An arginine projected from one helix of the site, a long, charged side chain set among a tryptophan and leucines. It belonged to the target, a nuclear transport factor 2 family protein from the Terrabacteria group.

Target sequence: MTQSISTTELALTKLAVRETVENYLNYLDNQDWEGIASCFTDDSESRYNHEEQILHGGKGVADWLHRLQAYSGTDHALSNLHIHIDGEVAFSDSRVIATVHWGDNGVGRASARAIRYRDELVQVDGVWRIRKRLHEPKWQYEALSAPLHLR

Starting design, a 64-residue minibinder: LDKDKYKLQYPSSNGVQTVEVPSENLKKVGDKVKATFRDPDDPNKIVTELALIFDGNLYLVDGV

Predicted structure:
Amino acid sequence: MTQSISTTELALTKLAVRETVENYLNYLDNQDWEGIASCFTDDSESRYNHEEQILHGGKGVADWLHRLQAYSGTDHALSNLHIHIDGEVAFSDSRVIATVHWGDNGVGRASARAIRYRDELVQVDGVWRIRKRLHEPKWQYEALSAPLHLR
Amino acid sequence: LDKDKYKLQYPSSNGVQTVEVPSENLKKVGDKVKATFRDPDDPNKIVTELALIFDGNLYLVDGV
């Protein structure tokens, strides 16, 4: 029988899991491919775009996400997050508004996507990493966009 | 399918490019289509992508 976890310990564990979820989104927007890969276990399986892309390991995910280089910018905003800890496994259910932009210093376009991530995480050397991911785009819209870069 | 071609904004290696996909290159999969077209940055590469149709456009099921 495992020892019960205090309320404080549970809260700290959820914060540590949240850090991995948030770091992933930050790495996406910085196009930090090594950072992206570090969010996953070596044996991870990630199912992107309603299982149209089955990606293996953090490298598999990062390699697929090089497609983000086509855009002039991205913004991945975490809008809601729910975490459940079950022993040595964590489950994260997150909602993200992902906006991608294309166009240079003039008027361009943006596509905003509502996405749900359902993640299973485990610890590797004291760091929570994603072992299984389901990535489900829900809806999108396009709009005109312009960079606010003043140069 | 009520048009002879559909426009897609495709994230290709040299940036987002408009691809026109003929209706004969679309295969229905439930409420979506699989669109087959030549990669605009690699003429030897044929790609197939899952997409939604709306008003003469294709929208990738690509939420990254």

Every structure, and the effect of every substitution, was inferred by computation rather than measured. Each variant was made from the working design, the best so far, and compared with it.

## Variant 1: K32R

K32R was predicted to render the binder about as potent at binding as the starting design. Neither lysine nor arginine at this strand 4 position gave a reliable placement on the target, and the substitution was not kept.

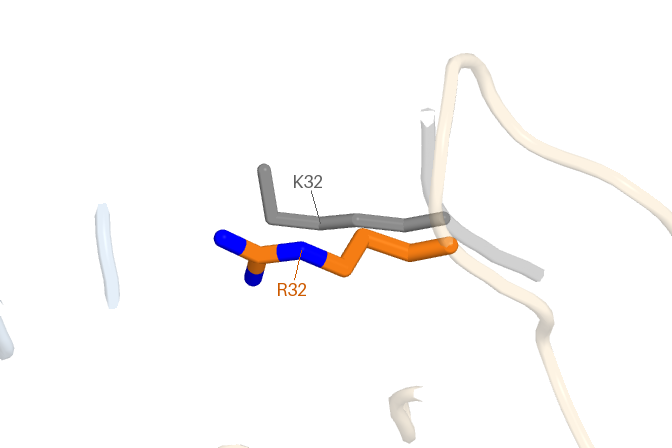
K32R, with the old side chain gray and the new one orange; target residues, blue in the close-ups, were too distant to be drawn here. In every panel, a dashed line is a polar contact in that particular model; the discussion ignores those that don't recur across predictions.

## Variant 2: Y59H

With Y59H, predicted binding improved greatly. The binder now settled into a defined position, with H59 on its strand 6 hydrogen-bonded to target E142. The smaller imidazole ring may have presented a donor to that carboxylate where tyrosine fitted poorly. This became the working design.

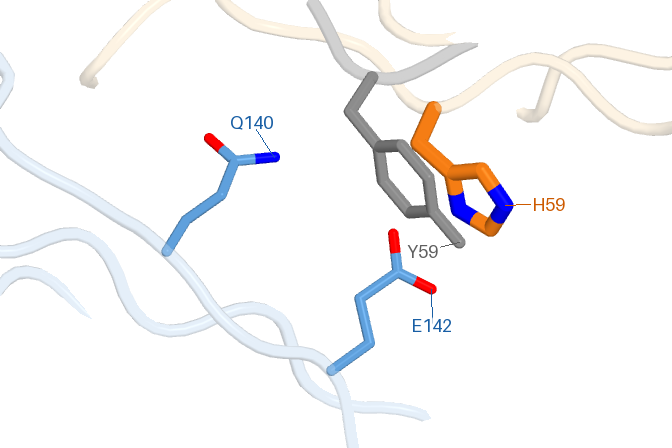
Y59H beside target Q140 and E142.

## Variant 3: K5P

In the model, K5P appeared to leave binding no better or worse. Neither residue at this strand 1 position touched the target consistently, which probably explained the indifference. Lysine stayed.

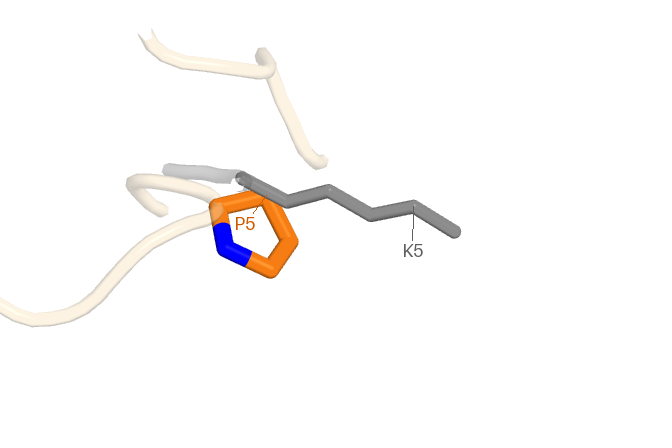
K5P, with no target residue near enough to show.

## Variant 4: K34R, E49N, H59M, D62S

K34R, E49N, H59M and D62S were predicted to render the binder far less potent. Binder R34 preserved a salt bridge to target E52, but binder N49 lost the bridge to target R67. M59 rested against target Q140 instead of hydrogen-bonding to E142, and S62 exchanged bridges to target R67 and R113 for a hydrogen bond to target Q53. Backbone bonds along the binder's tail also shifted. Lost charge pairing was a plausible cause, though no substitution was isolated. None was kept.

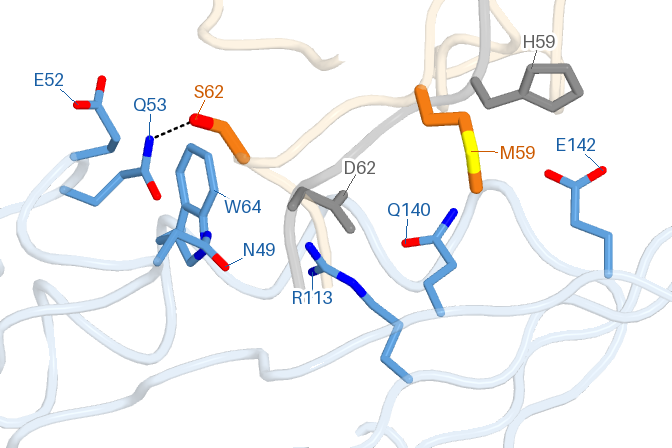
D62S and H59M among target residues including Q53, R113, Q140 and E142.

## Variant 5: S12E, E49D, G63S, V64A

The consequence of S12E, E49D, G63S and V64A was much worse predicted binding, with no reliable placement. Binder S12 had only grazed target A70, but E49 had paired with target R67, G63 had made a backbone hydrogen bond to target H135, and V64 had nestled against target W64, L65, R67 and L68. A shorter acid, a crowded glycine position or lost hydrophobic bulk could each have contributed. The set was discarded.

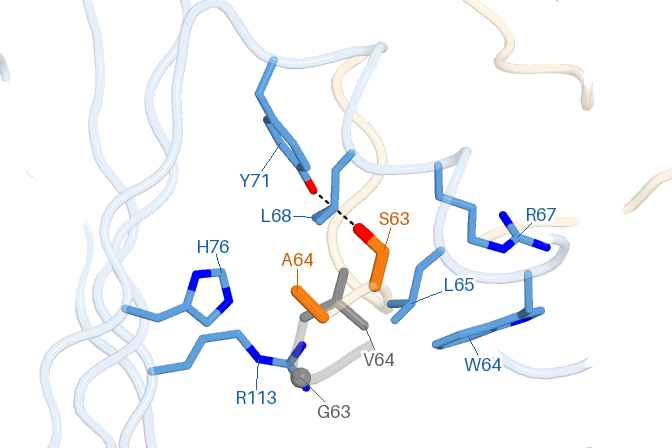
V64A and G63S near target W64, L65, R67, L68 and H76.

## Variant 6: S12P, V61I, D62S

As modelled, S12P, V61I and D62S left the binder far worse at binding, and were dropped. No dependable complex emerged. Serine could not reproduce the salt bridges from binder D62 to target R67 and R113, a possible cause that could not be separated from the other loop substitutions.

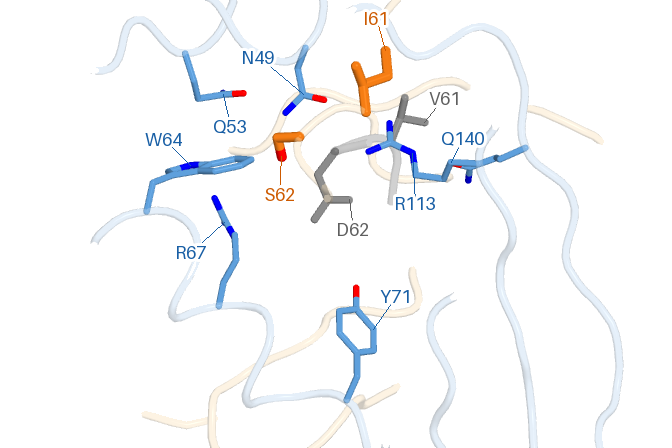
D62S and V61I near target N49, R67 and R113.

## Variant 7: V61P

V61P alone was predicted to render the binder far less potent, and was rejected. Binder V61 had formed a backbone hydrogen bond with target N49; with proline, the whole placement became uncertain. Proline lacks an amide hydrogen and restricts the main chain, either of which could have disrupted the tail.

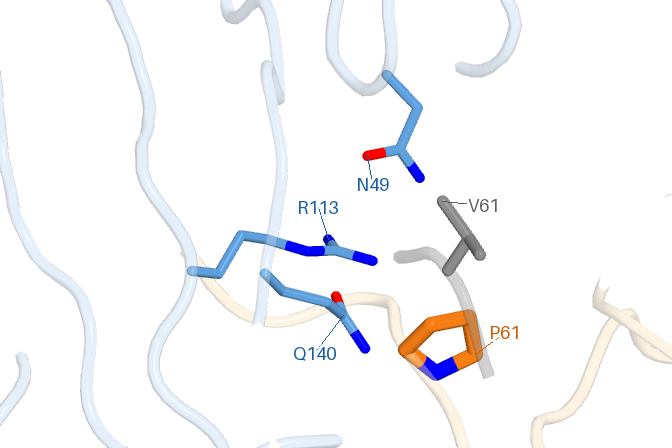
V61P with target N49, R113 and Q140.

## Variant 8: L50V

For L50V, predicted binding held. Leucine on binder strand 5 had brushed target N49, whereas valine lay against target E52, and binder V64 lost its contact with target W64. These changes may have offset one another. Leucine remained.

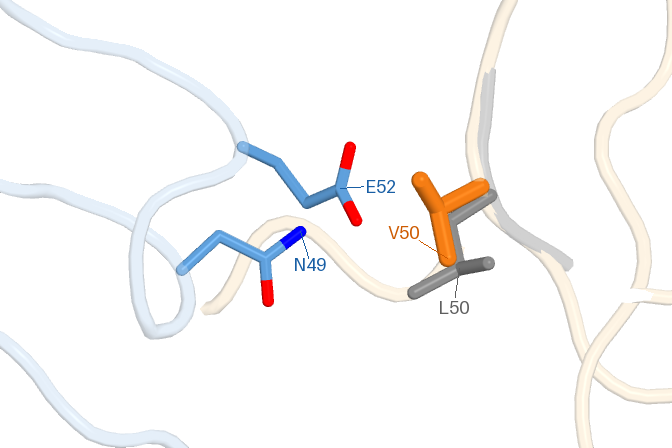
L50V beside target N49 and E52.

## Variant 9: S12T, N44S, L52Y

In the model, S12T, N44S and L52Y appeared to leave the binder better at binding. Binder T12 still only skimmed target A70, and position 44 stayed out of steady contact. Binder Y52, however, reached target Q140, which leucine had not, while binder P11 and V61 gained packing against target R67 and P137, respectively. The broad ring may have extended the interface, but it was not tested alone. All three substitutions entered the working design.

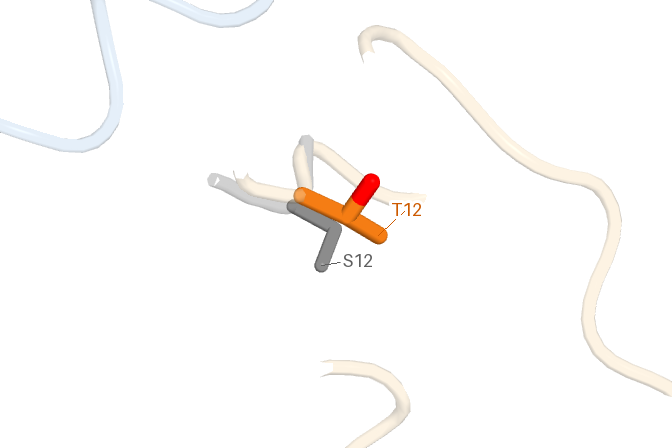
S12T, with no target residue within drawing distance.

## Variant 10: G63H

G63H rendered the binder far less potent in the prediction, with no trustworthy placement, and was set aside. Glycine had allowed a backbone hydrogen bond to target H135. Having no side chain, it can approach closely and bend unusually, and histidine probably could not follow the same path.

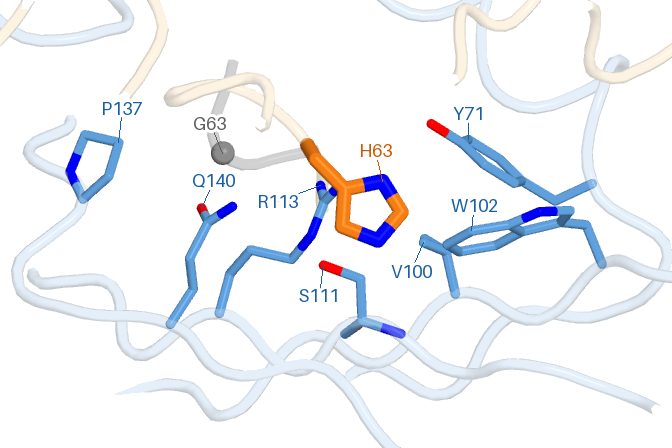
G63H laid onto the earlier design's pose, near target V100, W102, R113 and P137.

## Variant 11: L26I, K32R, K34F, V61I

With L26I, K32R, K34F and V61I, computed binding improved. The salt bridge to target E52 passed from binder K34 to R32, which also hydrogen-bonded to the backbone of target H50, while F34 packed against E52. Binder I61 kept valine's contacts with target N49 and P137, and position 26 remained disengaged. The gain plausibly arose around target E52, although no single substitution could be credited. All four were carried forward.

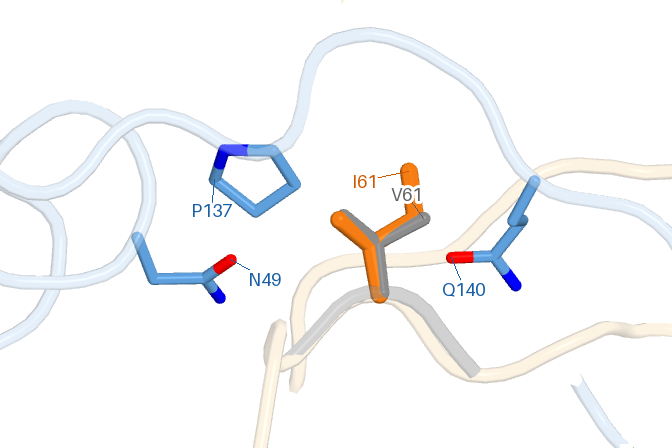
V61I with target N49, P137 and Q140.

## Variant 12: D2K, Q9E, V64H

As modelled, D2K, Q9E and V64H left the binder worse at binding. Binder position 2 made no lasting contact, and E9 lay against target W102 as glutamine had. H64 gained hydrogen bonds, including to target Y24, R113 and Y117, but gave up valine's packing against target W64, L65 and R67. Binder D62 also lost its bridge to target R113. The new polar contacts apparently did not repay these losses, and the working design stood.

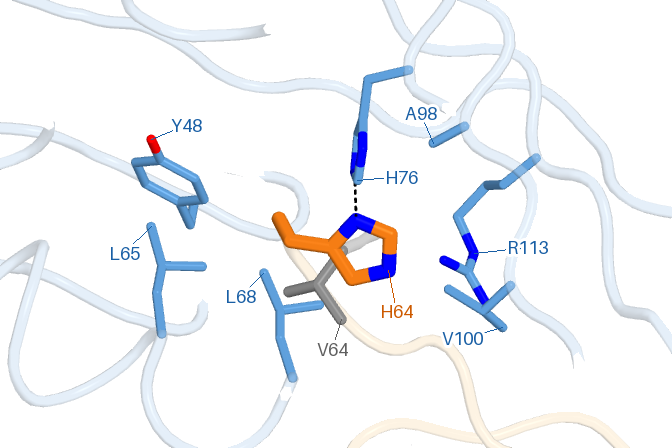
V64H among target L65, L68, H76 and R113.

## Variant 13: Y10F, E49I, L50V

Y10F, E49I and L50V were predicted to render the binder far less potent, and its placement became unreliable. Binder Y10 and L50 had touched the target only lightly, and L50V had earlier been tolerated. Suspicion therefore fell, without proof, on E49I, which removed an acidic partner of target R67. Nothing was retained.

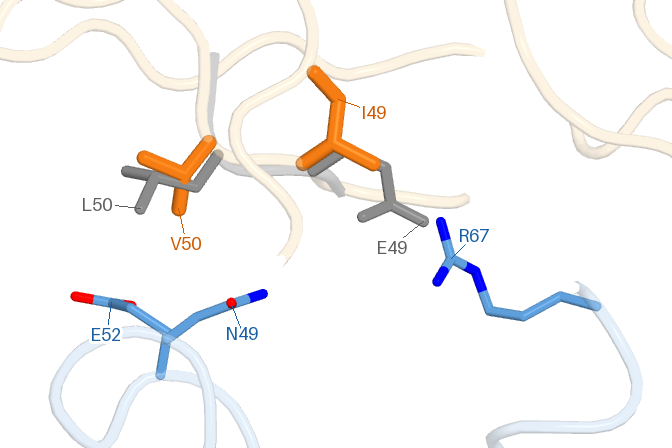
L50V and E49I with target N49, E52 and R67.

## Variant 14: R32K

On the reversion R32K, predicted binding held. Lysine made the same hydrogen bond to the backbone of target H50 and the same salt bridge to target E52, suggesting that either cation could serve. The working design kept arginine.

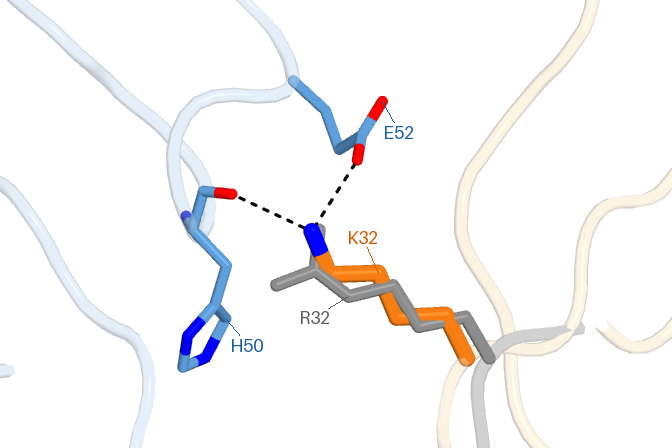
R32K beside target H50 and E52.

## Variant 15: V16L, E49K, G63Y

In the model, V16L, E49K and G63Y left the binder far worse at binding, without a credible complex. Binder V16 had rested against target A70, Y71 and W102, and leucine's effect there was unresolved. Lysine probably repelled target R67, while tyrosine may have crowded the glycine position. The variant was abandoned.

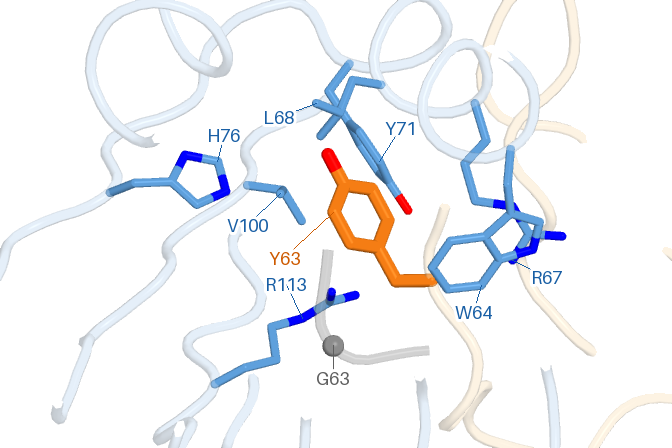
G63Y laid onto the earlier design's pose, near target W64, R67, L68 and Y71.

## Variant 16: E49K, L60K, D62K, G63A

With E49K, L60K, D62K and G63A, predicted binding worsened greatly, and no secure placement remained. The acids that had engaged target R67 and R113 were reversed in charge, and binder L60 and G63, whose backbones had bonded to target Q140 and H135, were replaced. Repulsion and a distorted tail were both plausible causes. These substitutions were not adopted.

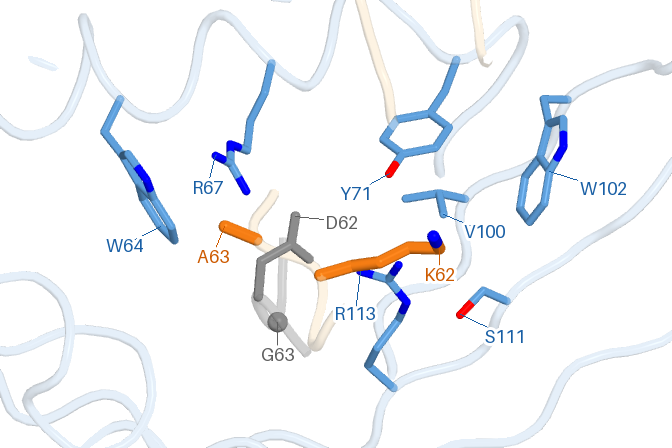
D62K and G63A laid onto the earlier design's pose, near target W64, R67, Y71 and R113.

## The final design and its site

The best design was variant 11, predicted to bind far better than the start. It carried S12T, L26I, K32R, K34F, N44S, L52Y, Y59H and V61I.

Final sequence: LDKDKYKLQYPTSNGVQTVEVPSENIKKVGDRVFATFRDPDDPSKIVTELAYIFDGNLHLIDGV

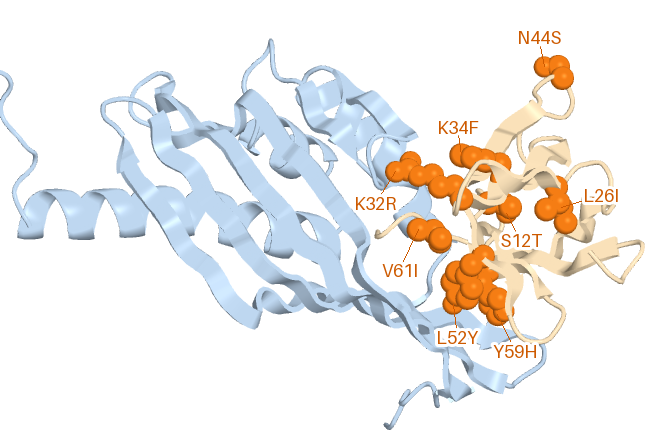
The final complex, with the target pale blue, the binder pale orange and side chains that differ from the start as orange spheres.

The predictions favored an interface carried by the binder's last strand and tail. Histidine at 59, facing target E142, gave the only gain traced to a single substitution. Binder positions 60, 61, 63 and 64 supplied backbone hydrogen bonds, and the favored designs had valine or isoleucine at 61, glycine at 63 and a compact, hydrophobic valine at 64 against the target helix. The binder's acids, E49 and D62, met target R67, with D62 also reaching target R113.

Around this core, the models favored a cation at binder position 32 and phenylalanine at 34 beside target E52, and tyrosine at 52 against target Q140, although these gains came within groups of substitutions. Binder Q9, P11 and V16 added packing around target Y71 and W102. The clearest things to avoid were proline at 61 and histidine at 63. Grouped substitutions also argued against other side chains at 63, alanine or histidine at 64, and removing or reversing the negative charges opposite the target's arginines.